Interviewer: The target is a barstar (barnase inhibitor) domain-containing protein from Pseudomonadota, with this sequence: MMIVLDGLTISSEQEFHEKIAIAFSVTDFYGNNLNALWDLLSAGVERPIDLIWKDSESSQKDMGDSFSKIIKIFERTKQQDVSLGLEEKFNYYLE

The starting binder is a nanobody: QVQLQESGGGLVQPGGSLRLSCAASGFIFELKNMYWVRQAPEKGLEWVSTITGRGGTTYYKDSVKGRFTVSRDNAKNTLYLQMNSLKPEDAAQYYCATLDYDPSKINPYRGQGTQVTVSS

Predicted complex (target, then binder):
């Protein structure tokens, strides 16, 4: 599964969660917070996943600390899959 | 001293059933997400199922949904995988696993596994 986020349209944590819920088709039950993001990415979706955040520097400037916290969750999810030795993994890319 | 010990594997015919168990010790079992993963000969390690801690939410690889059921008994520190309608492609060494999150990295723990063989 390839997920593309448009950083030019994401300037807040709320907007990020809205885009994630749509991208993974979970709008009916996604909690729209960092704990919900971790639960979703770490256990809630089948691999492989390639998440591409285009123009991510724009989002980084607008979101500040929220951006850093989201990236930590992405990295933790990636490293979980690597540590388990899984062939198909979660990966993310900041463009 | 995390220890995980899988059991319950064996030889079954296509369409058959097996129940795997994973006995756990050395950590607070009820707080940890538990994973079933499998590896067929000359293939990579494949995720099969996850059950979360406390709340017991379950997740499955699409190819096993409706056939496999993961569960846990927190009082017995035991993880289970009920496998029904087994297919030749399910034949693999099955492992239970958990993760320990320390400040700098994720430490995996995995048992020695139990073999599931599906043949007519």
């Amino acid at each position: 599964m390839m997920i593309v986020l448009d950083g030019l349209t994401i300037s807040s944590e709320q907007e990020f969660h809205e885009k994630i819920a749509i991208a993974f088709s979970v709008t009916d039950f996604y909690g729209n917070n960092l704990n919900a993001l971790w639960d979703l990415l770490s256990a809630g979706v089948e691999r492989p996943i390639d998440l591409i955040w285009k123009d991510s520097e724009s989002s980084q400037k607008d979101m500040g600390d929220s951006f850093s916290k989201i990236i930590k969750i992405f990295e933790r999810t990636k490293q979980q899959d690597v540590s388990l030795g899984l062939e198909e993994k979660f990966n993310y890319y900041l463009e | 001293q995390v220890q995980l010990q899988e059991s319950g594997g064996g030889l079954v015919q296509p369409g058959g059933s097996l129940r795997l168990s994973c006995a756990a010790s050395g950590f607070i079992f009820e707080l940890k997400n538990m994973y079933w993963v499998r590896q067929a000969p000359e293939k990579g390690l494949e995720w099969v199922s996850t059950i979360t801690g406390r709340g017991g939410t379950t997740y499955y690889k699409d190819s096993v949904k409706g056939r496999f059921t993961v569960s846990r008994d927190n009082a017995k520190n035991t993880l289970y995988l009920q496998m029904n309608s087994l297919k030749p492609e399910d034949a693999a060494q099955y492992y239970c696993a958990t993760l320990d999150y320390d400040p700098s990295k994720i430490n995996p723990y995995r048992g020695q596994g139990t073999q599931v063989t599906v043949s007519s």

How does it sit on the target?

Designer: It has no position that can be predicted with confidence. All structures here are computed, and each verdict on binding is a prediction from a modelled interface, not a measurement. Residues are numbered sequentially along each chain, without an antibody numbering scheme.

Interviewer: The first trial changes the binder's loops, with T52Y and T57K in CDR2 and L99V in CDR3. What happens?

Designer: Predicted binding is reduced. The mutations add a ring and a positive charge and shorten a hydrophobic side chain, but neither version docks reliably, so contacts cannot explain the loss.

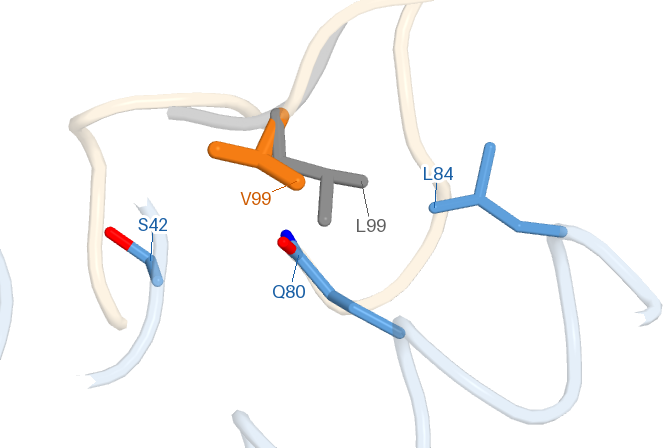
L99V with target Ser42, Gln80 and Leu84, the old binder laid onto the new pose; old side chains are gray, new ones orange and target residues blue. The close-ups each come from a single predicted structure, whose polar contacts are dashed; a bond that most other predictions lack is treated as absent in the text.

Interviewer: What about Y59M in CDR2, with Y101L and I106Y in CDR3?

Designer: This is predicted to bind worse than the start. Two tyrosines give up their rings and hydroxyls while position 106 gains both, and the binder's placement stays uncertain.

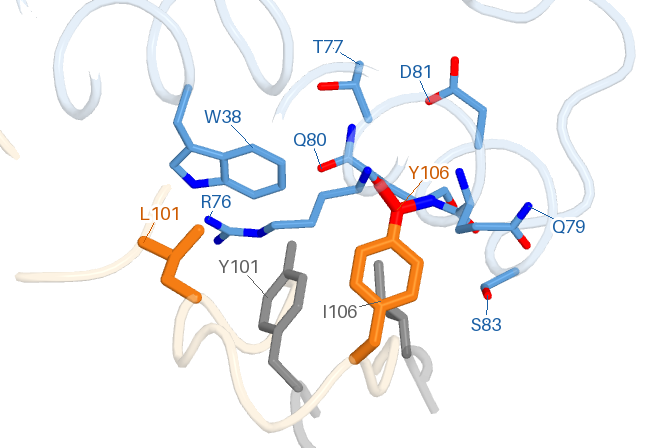
I106Y and Y101L with target residues including Trp38, Arg76, Gln80 and Ser83.

Interviewer: And T52Y alone?

Designer: Predicted binding is reduced. Tyrosine offers more surface than threonine, but that is not enough to settle the starting design on the target.

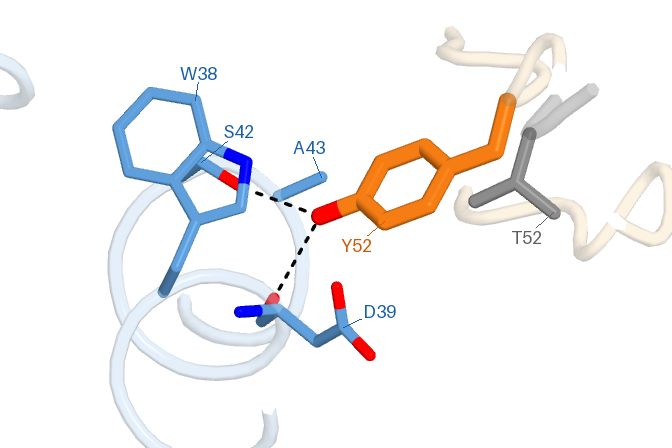
T52Y with target Trp38, Asp39, Ser42 and Ala43.

Interviewer: How do A97S, Y101L and P108L fare, all in CDR3?

Designer: The variant is predicted to bind worse. It gains a small hydroxyl, loses an aromatic ring and drops a proline's backbone constraint, with no dependable pose to show which matters.

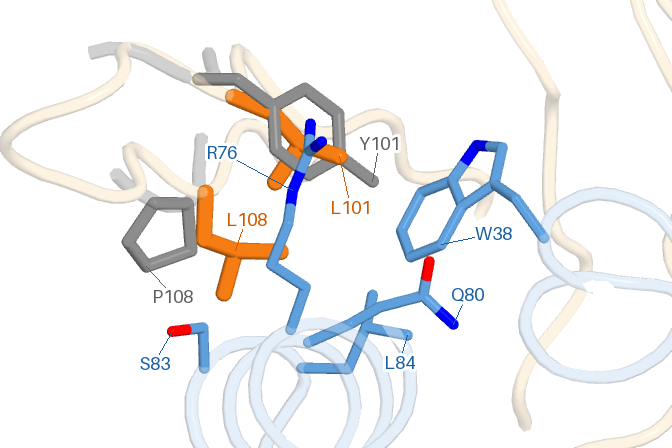
Y101L and P108L with target Trp38, Arg76, Gln80, Ser83 and Leu84.

Interviewer: What comes of Y101R with I106L?

Designer: Predicted binding falls below the start's. CDR3 trades a ring for a positive charge and changes the branching at 106, and its contacts remain unresolved.

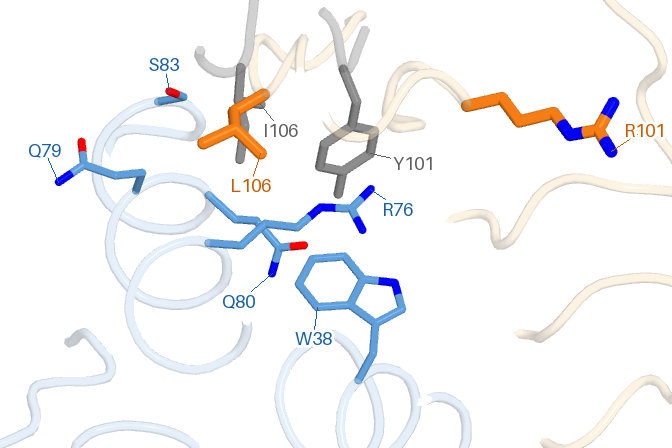
I106L and Y101R with target Trp38, Arg76, Gln79, Gln80 and Ser83.

Interviewer: Suppose the only mutation is I106A?

Designer: That also reduces predicted binding. Alanine removes most of a hydrophobic side chain, though without a reliable complex it is unclear what that side chain touches.

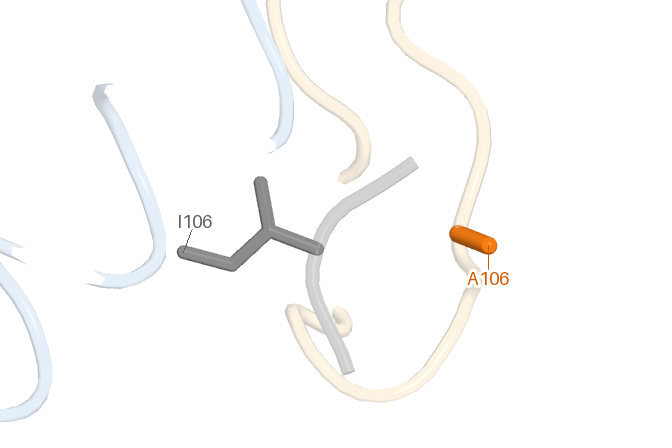
I106A, the old binder laid onto the new pose.

Interviewer: And Y59H, L99R and I106P together?

Designer: They give a design predicted to bind worse. A smaller ring in CDR2, plus a charge and a proline in CDR3, leave the docking undefined. The start is still the best design so far.

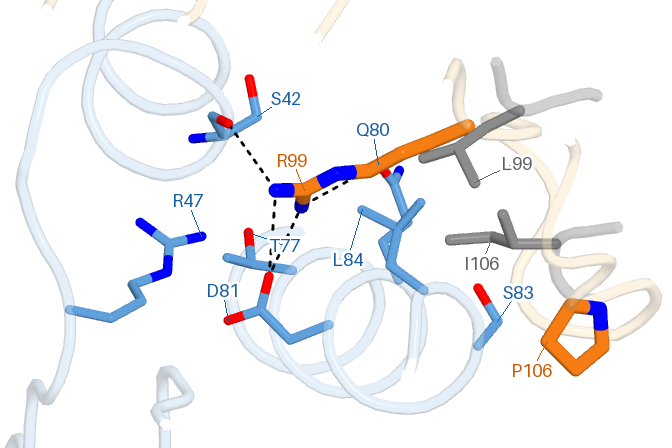
L99R and I106P with target residues including Gln80, Asp81, Ser83 and Leu84.

Interviewer: What does N107T do in CDR3?

Designer: Predicted binding is improved, making this the best design so far. The binder now takes a credible pose, with its Ile106 and Pro108 against the target's Ser83. Thr107 itself makes no lasting contact, so its branched side chain may help indirectly by shaping the loop.

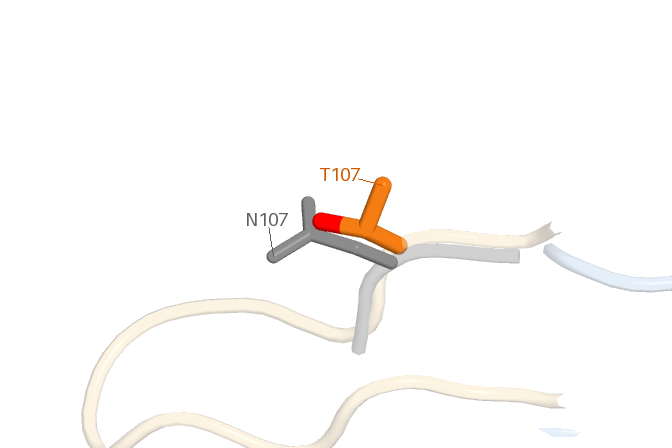
N107T, with no target residue near enough to draw.

Interviewer: With Thr107 kept, what about T57K, I106V and P108A?

Designer: The design is predicted to bind better, and all three carry forward. Lys57 grazes the target's Asp39, whereas threonine had no stable partner. Val106 keeps the backbone hydrogen bond to target Ser83, while its packing shifts from target Gln79 and Ser83 to Gln79 and Gln80.

Ala108 reaches target Leu84 as well as Ser83, although the binder's Tyr35 loses its own contact with Leu84. Smaller side chains may seat CDR3 better on this helix, but no single mutation can take the credit.

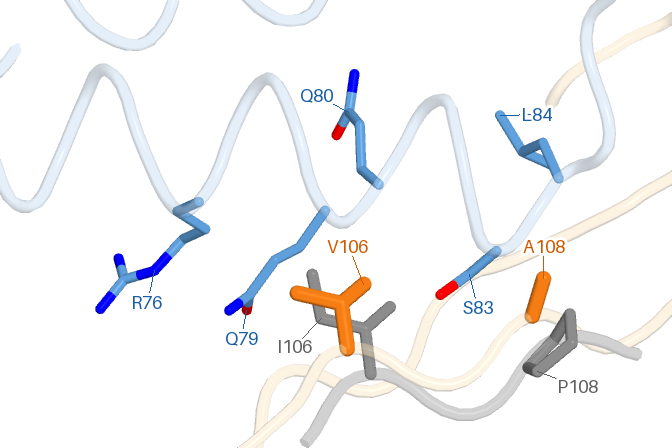
I106V and P108A with target Arg76, Gln79, Gln80, Ser83 and Leu84.

Interviewer: How does D102G in CDR3 compare?

Designer: Predicted binding is essentially unchanged, so Asp102 stays. The aspartate has no consistent contact to lose, and glycine only brushes the target's Arg76.

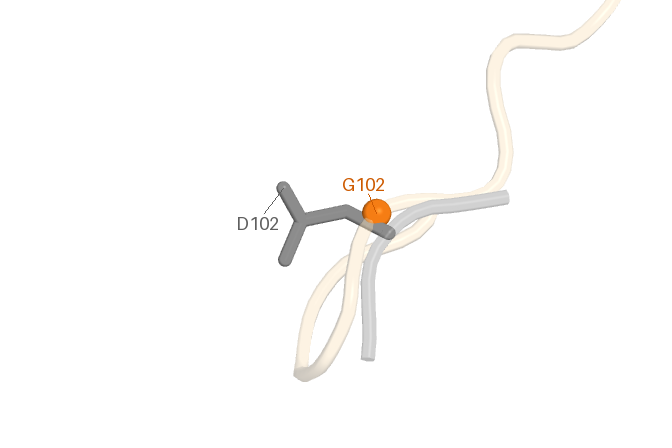
D102G, with no target residue in range.

Interviewer: What about K57R and Y101E?

Designer: That pair reduces predicted binding. Arg57 loses lysine's faint contact with target Asp39. The binder's Tyr101 lies against target Trp38 and Arg76 and hydrogen bonds to Gln80, and glutamate exchanges all that for a salt bridge with Arg76. The charge pair seems a poor substitute for the ring, though either mutation could contribute.

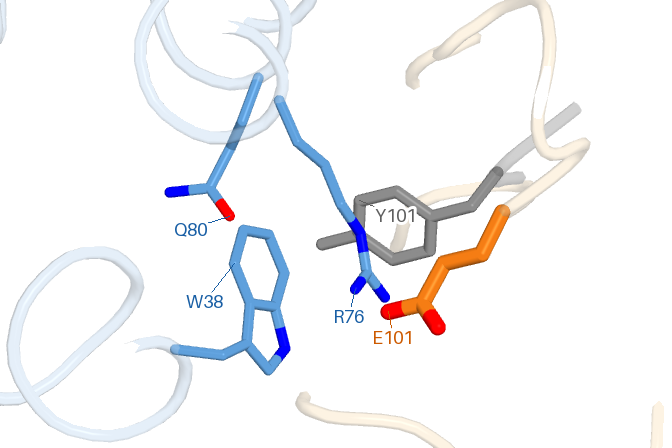
Y101E with target Trp38, Arg76 and Gln80.

Interviewer: And Y35Q in CDR1, together with Y101Q?

Designer: The result is predicted to bind far worse, and the pose becomes unreliable. Before, Tyr35 only skims target Gln80, while Tyr101 engages Trp38, Arg76 and Gln80 on the target. Glutamine can hydrogen bond but has no broad ring, so lost packing is a plausible cause.

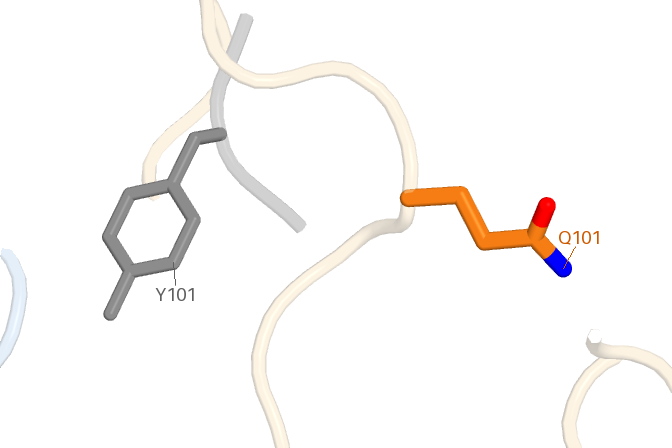
Y101Q, the old binder laid onto the new pose.

Interviewer: What follows from T50A and Y59R in CDR2, plus V106I?

Designer: Predicted binding is greatly reduced, with no clear placement left. In the best design so far, Thr50 rests on target Ala43, and Tyr59 covers target Ala43 and Gly44. A shorter side chain and a charged one may suit that small, uncharged patch poorly. Val106 sits on target Gln79 and Gln80, but isoleucine fits there in an earlier design, so suspicion leans toward CDR2.

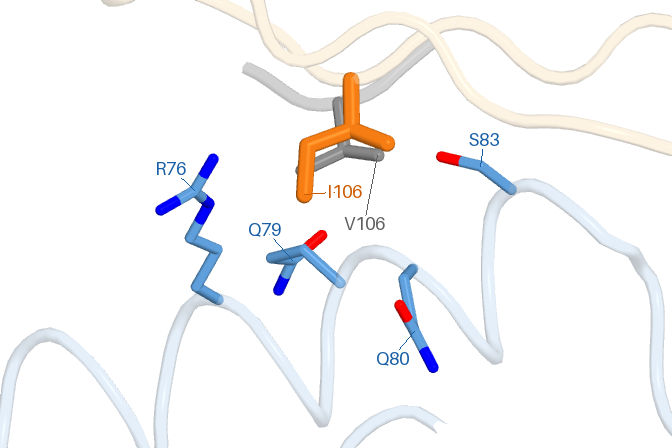
V106I with target Arg76, Gln79, Gln80 and Ser83.

Interviewer: How about K32Y in CDR1, with T52Y and L99V?

Designer: Predicted binding is improved, and this becomes the best design so far. Where Thr52 had no steady partner, Tyr52 leans on target Asp39 and hydrogen bonds to Asp39 and Ser42, presumably thanks to its longer reach. Val99 keeps leucine's contact with target Leu84 but leaves Gln80. The binder's Tyr35 and Tyr101 now pack against that glutamine, and Tyr35 hydrogen bonds to it. Position 32 has no persistent contact either way.

T52Y and L99V both belong to the first trial, which lowers predicted binding, so their value may depend on the surrounding sequence.

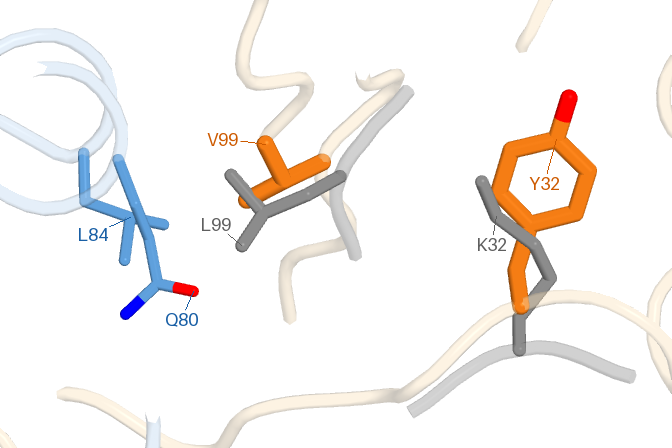
L99V and K32Y with target Gln80 and Leu84.

Interviewer: What does D102G do on this background?

Designer: It again leaves predicted binding about the same and is not kept. Neither residue holds a contact with the target.

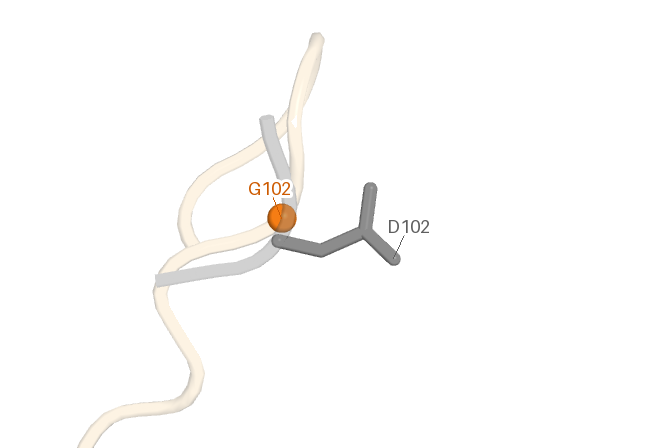
D102G, with no target residue close enough to show.

Interviewer: And V106K with A108V?

Designer: This variant is predicted to bind far worse and has no trustworthy pose. Beforehand, Val106 meets target Gln79 and makes a backbone hydrogen bond to Ser83, while Ala108 nestles against target Ser83 and Leu84. A long charged side chain and a bulkier branched one may crowd that fit.

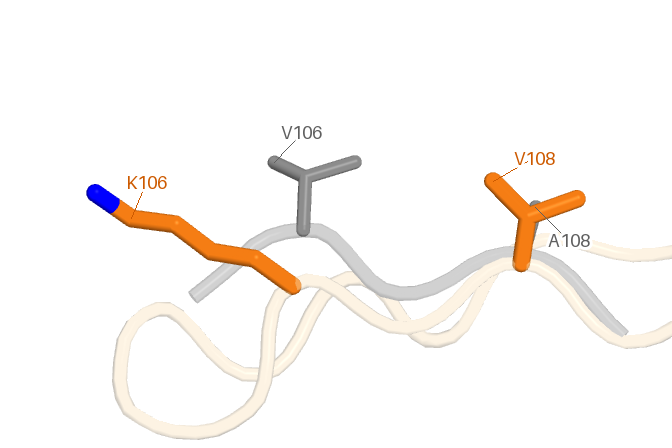
A108V and V106K, the old binder laid onto the new pose.

Interviewer: What about R54D in CDR2 and S104Y in CDR3?

Designer: Together they improve predicted binding, and both join the best design so far. The contacts do not explain it. Neither position steadily touches the target before or after, Tyr35 stops packing against target Gln80, and Tyr52 loses its hydrogen bond to target Ser42.

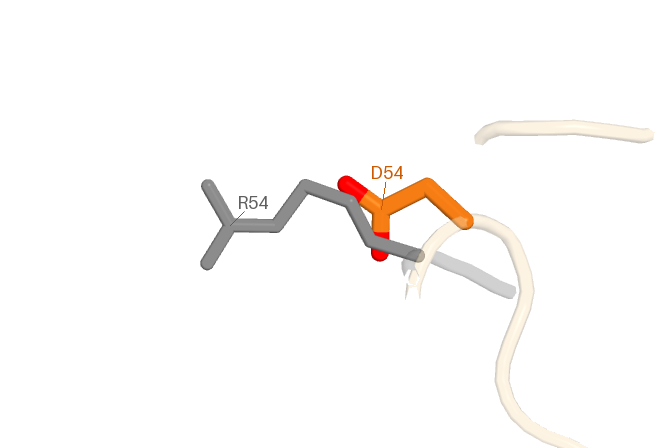
R54D, with no target residue within drawing distance.

Interviewer: How do Y52K, Y101W and T107N fare?

Designer: Predicted binding is sharply reduced. Lys52 replaces tyrosine's packing and hydrogen bond at target Asp39 with a salt bridge, but the binder's Lys57 loses the bridge it has by now formed there. Trp101 still lies on target Trp38 and Arg76, yet drops the packing and hydrogen bond with Gln80.

Asn107 undoes the earlier helpful mutation and loses a glancing contact with target Ser83. A new contact between framework Leu45 and target Leu86 does not make up for these changes.

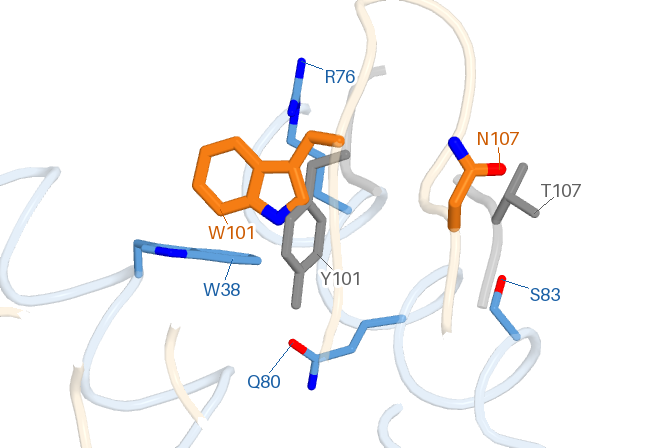
Y101W and T107N with target Trp38, Arg76, Gln80 and Ser83.

Interviewer: And Y101R by itself?

Designer: It is predicted to bind far worse. Tyrosine's contacts with target Trp38, Arg76 and Gln80 give way to a backbone hydrogen bond with Arg76. CDR2 is affected too: Lys57 loses its salt bridge to target Asp39, and Tyr52's hydrogen bond moves to that residue's backbone. New packing, of binder Trp47 on target Glu46 and binder Tyr52 on target Ala43, does not compensate. This lone mutation suggests that Tyr101 helps position the wider interface.

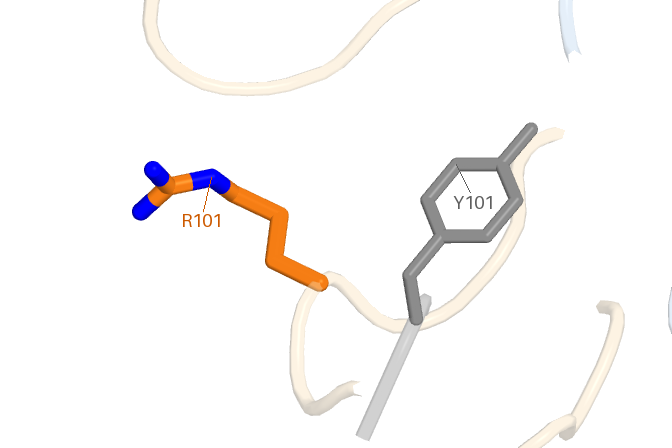
Y101R, the old binder laid onto the new pose.

Interviewer: Which design is best overall?

Designer: The one carrying K32Y, T52Y, R54D, T57K, L99V, S104Y, I106V, N107T and P108A: QVQLQESGGGLVQPGGSLRLSCAASGFIFELYNMYWVRQAPEKGLEWVSTIYGDGGKTYYKDSVKGRFTVSRDNAKNTLYLQMNSLKPEDAAQYYCATVDYDPYKVTAYRGQGTQVTVSS

It is predicted to bind far better than the start, with moderate confidence in the modelled interface.

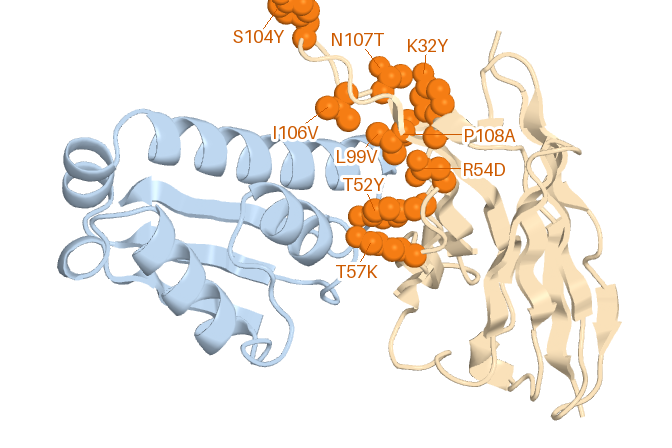
The whole final complex, target pale blue and binder pale orange, with side chains that differ from the start as orange spheres.

Interviewer: So what does this target want from a binder?

Designer: The predictions favor tyrosine at binder position 101, where it packs across target Trp38, Arg76 and Gln80 and hydrogen bonds to Gln80, as the binder's Tyr35 also does. They favor compact hydrophobic residues, Val99, Val106 and Ala108, along the target helix from Gln79 to Leu84, with Thr107 perhaps supporting the loop.

In CDR2, the preferred arrangement has Tyr52 hydrogen bonding to target Asp39, Lys57 pairing with its charge, and Thr50 and Tyr59 covering the patch around target Ala43. The framework adds contacts that no mutation tests. Binder Gly44 and Leu45 make backbone hydrogen bonds to target Glu87, binder Leu45 and Trp47 rest on target Gly85 and Leu86, and binder Lys61 pairs with target Glu46, although binder Asp62 puts a like charge nearby.

The predictions argue against replacing Tyr101, even to gain a salt bridge or a larger ring. Less firmly, because those mutations come in groups, they discourage adding charge at 106 and bulk at 108, or stripping the packing from 50 and 59.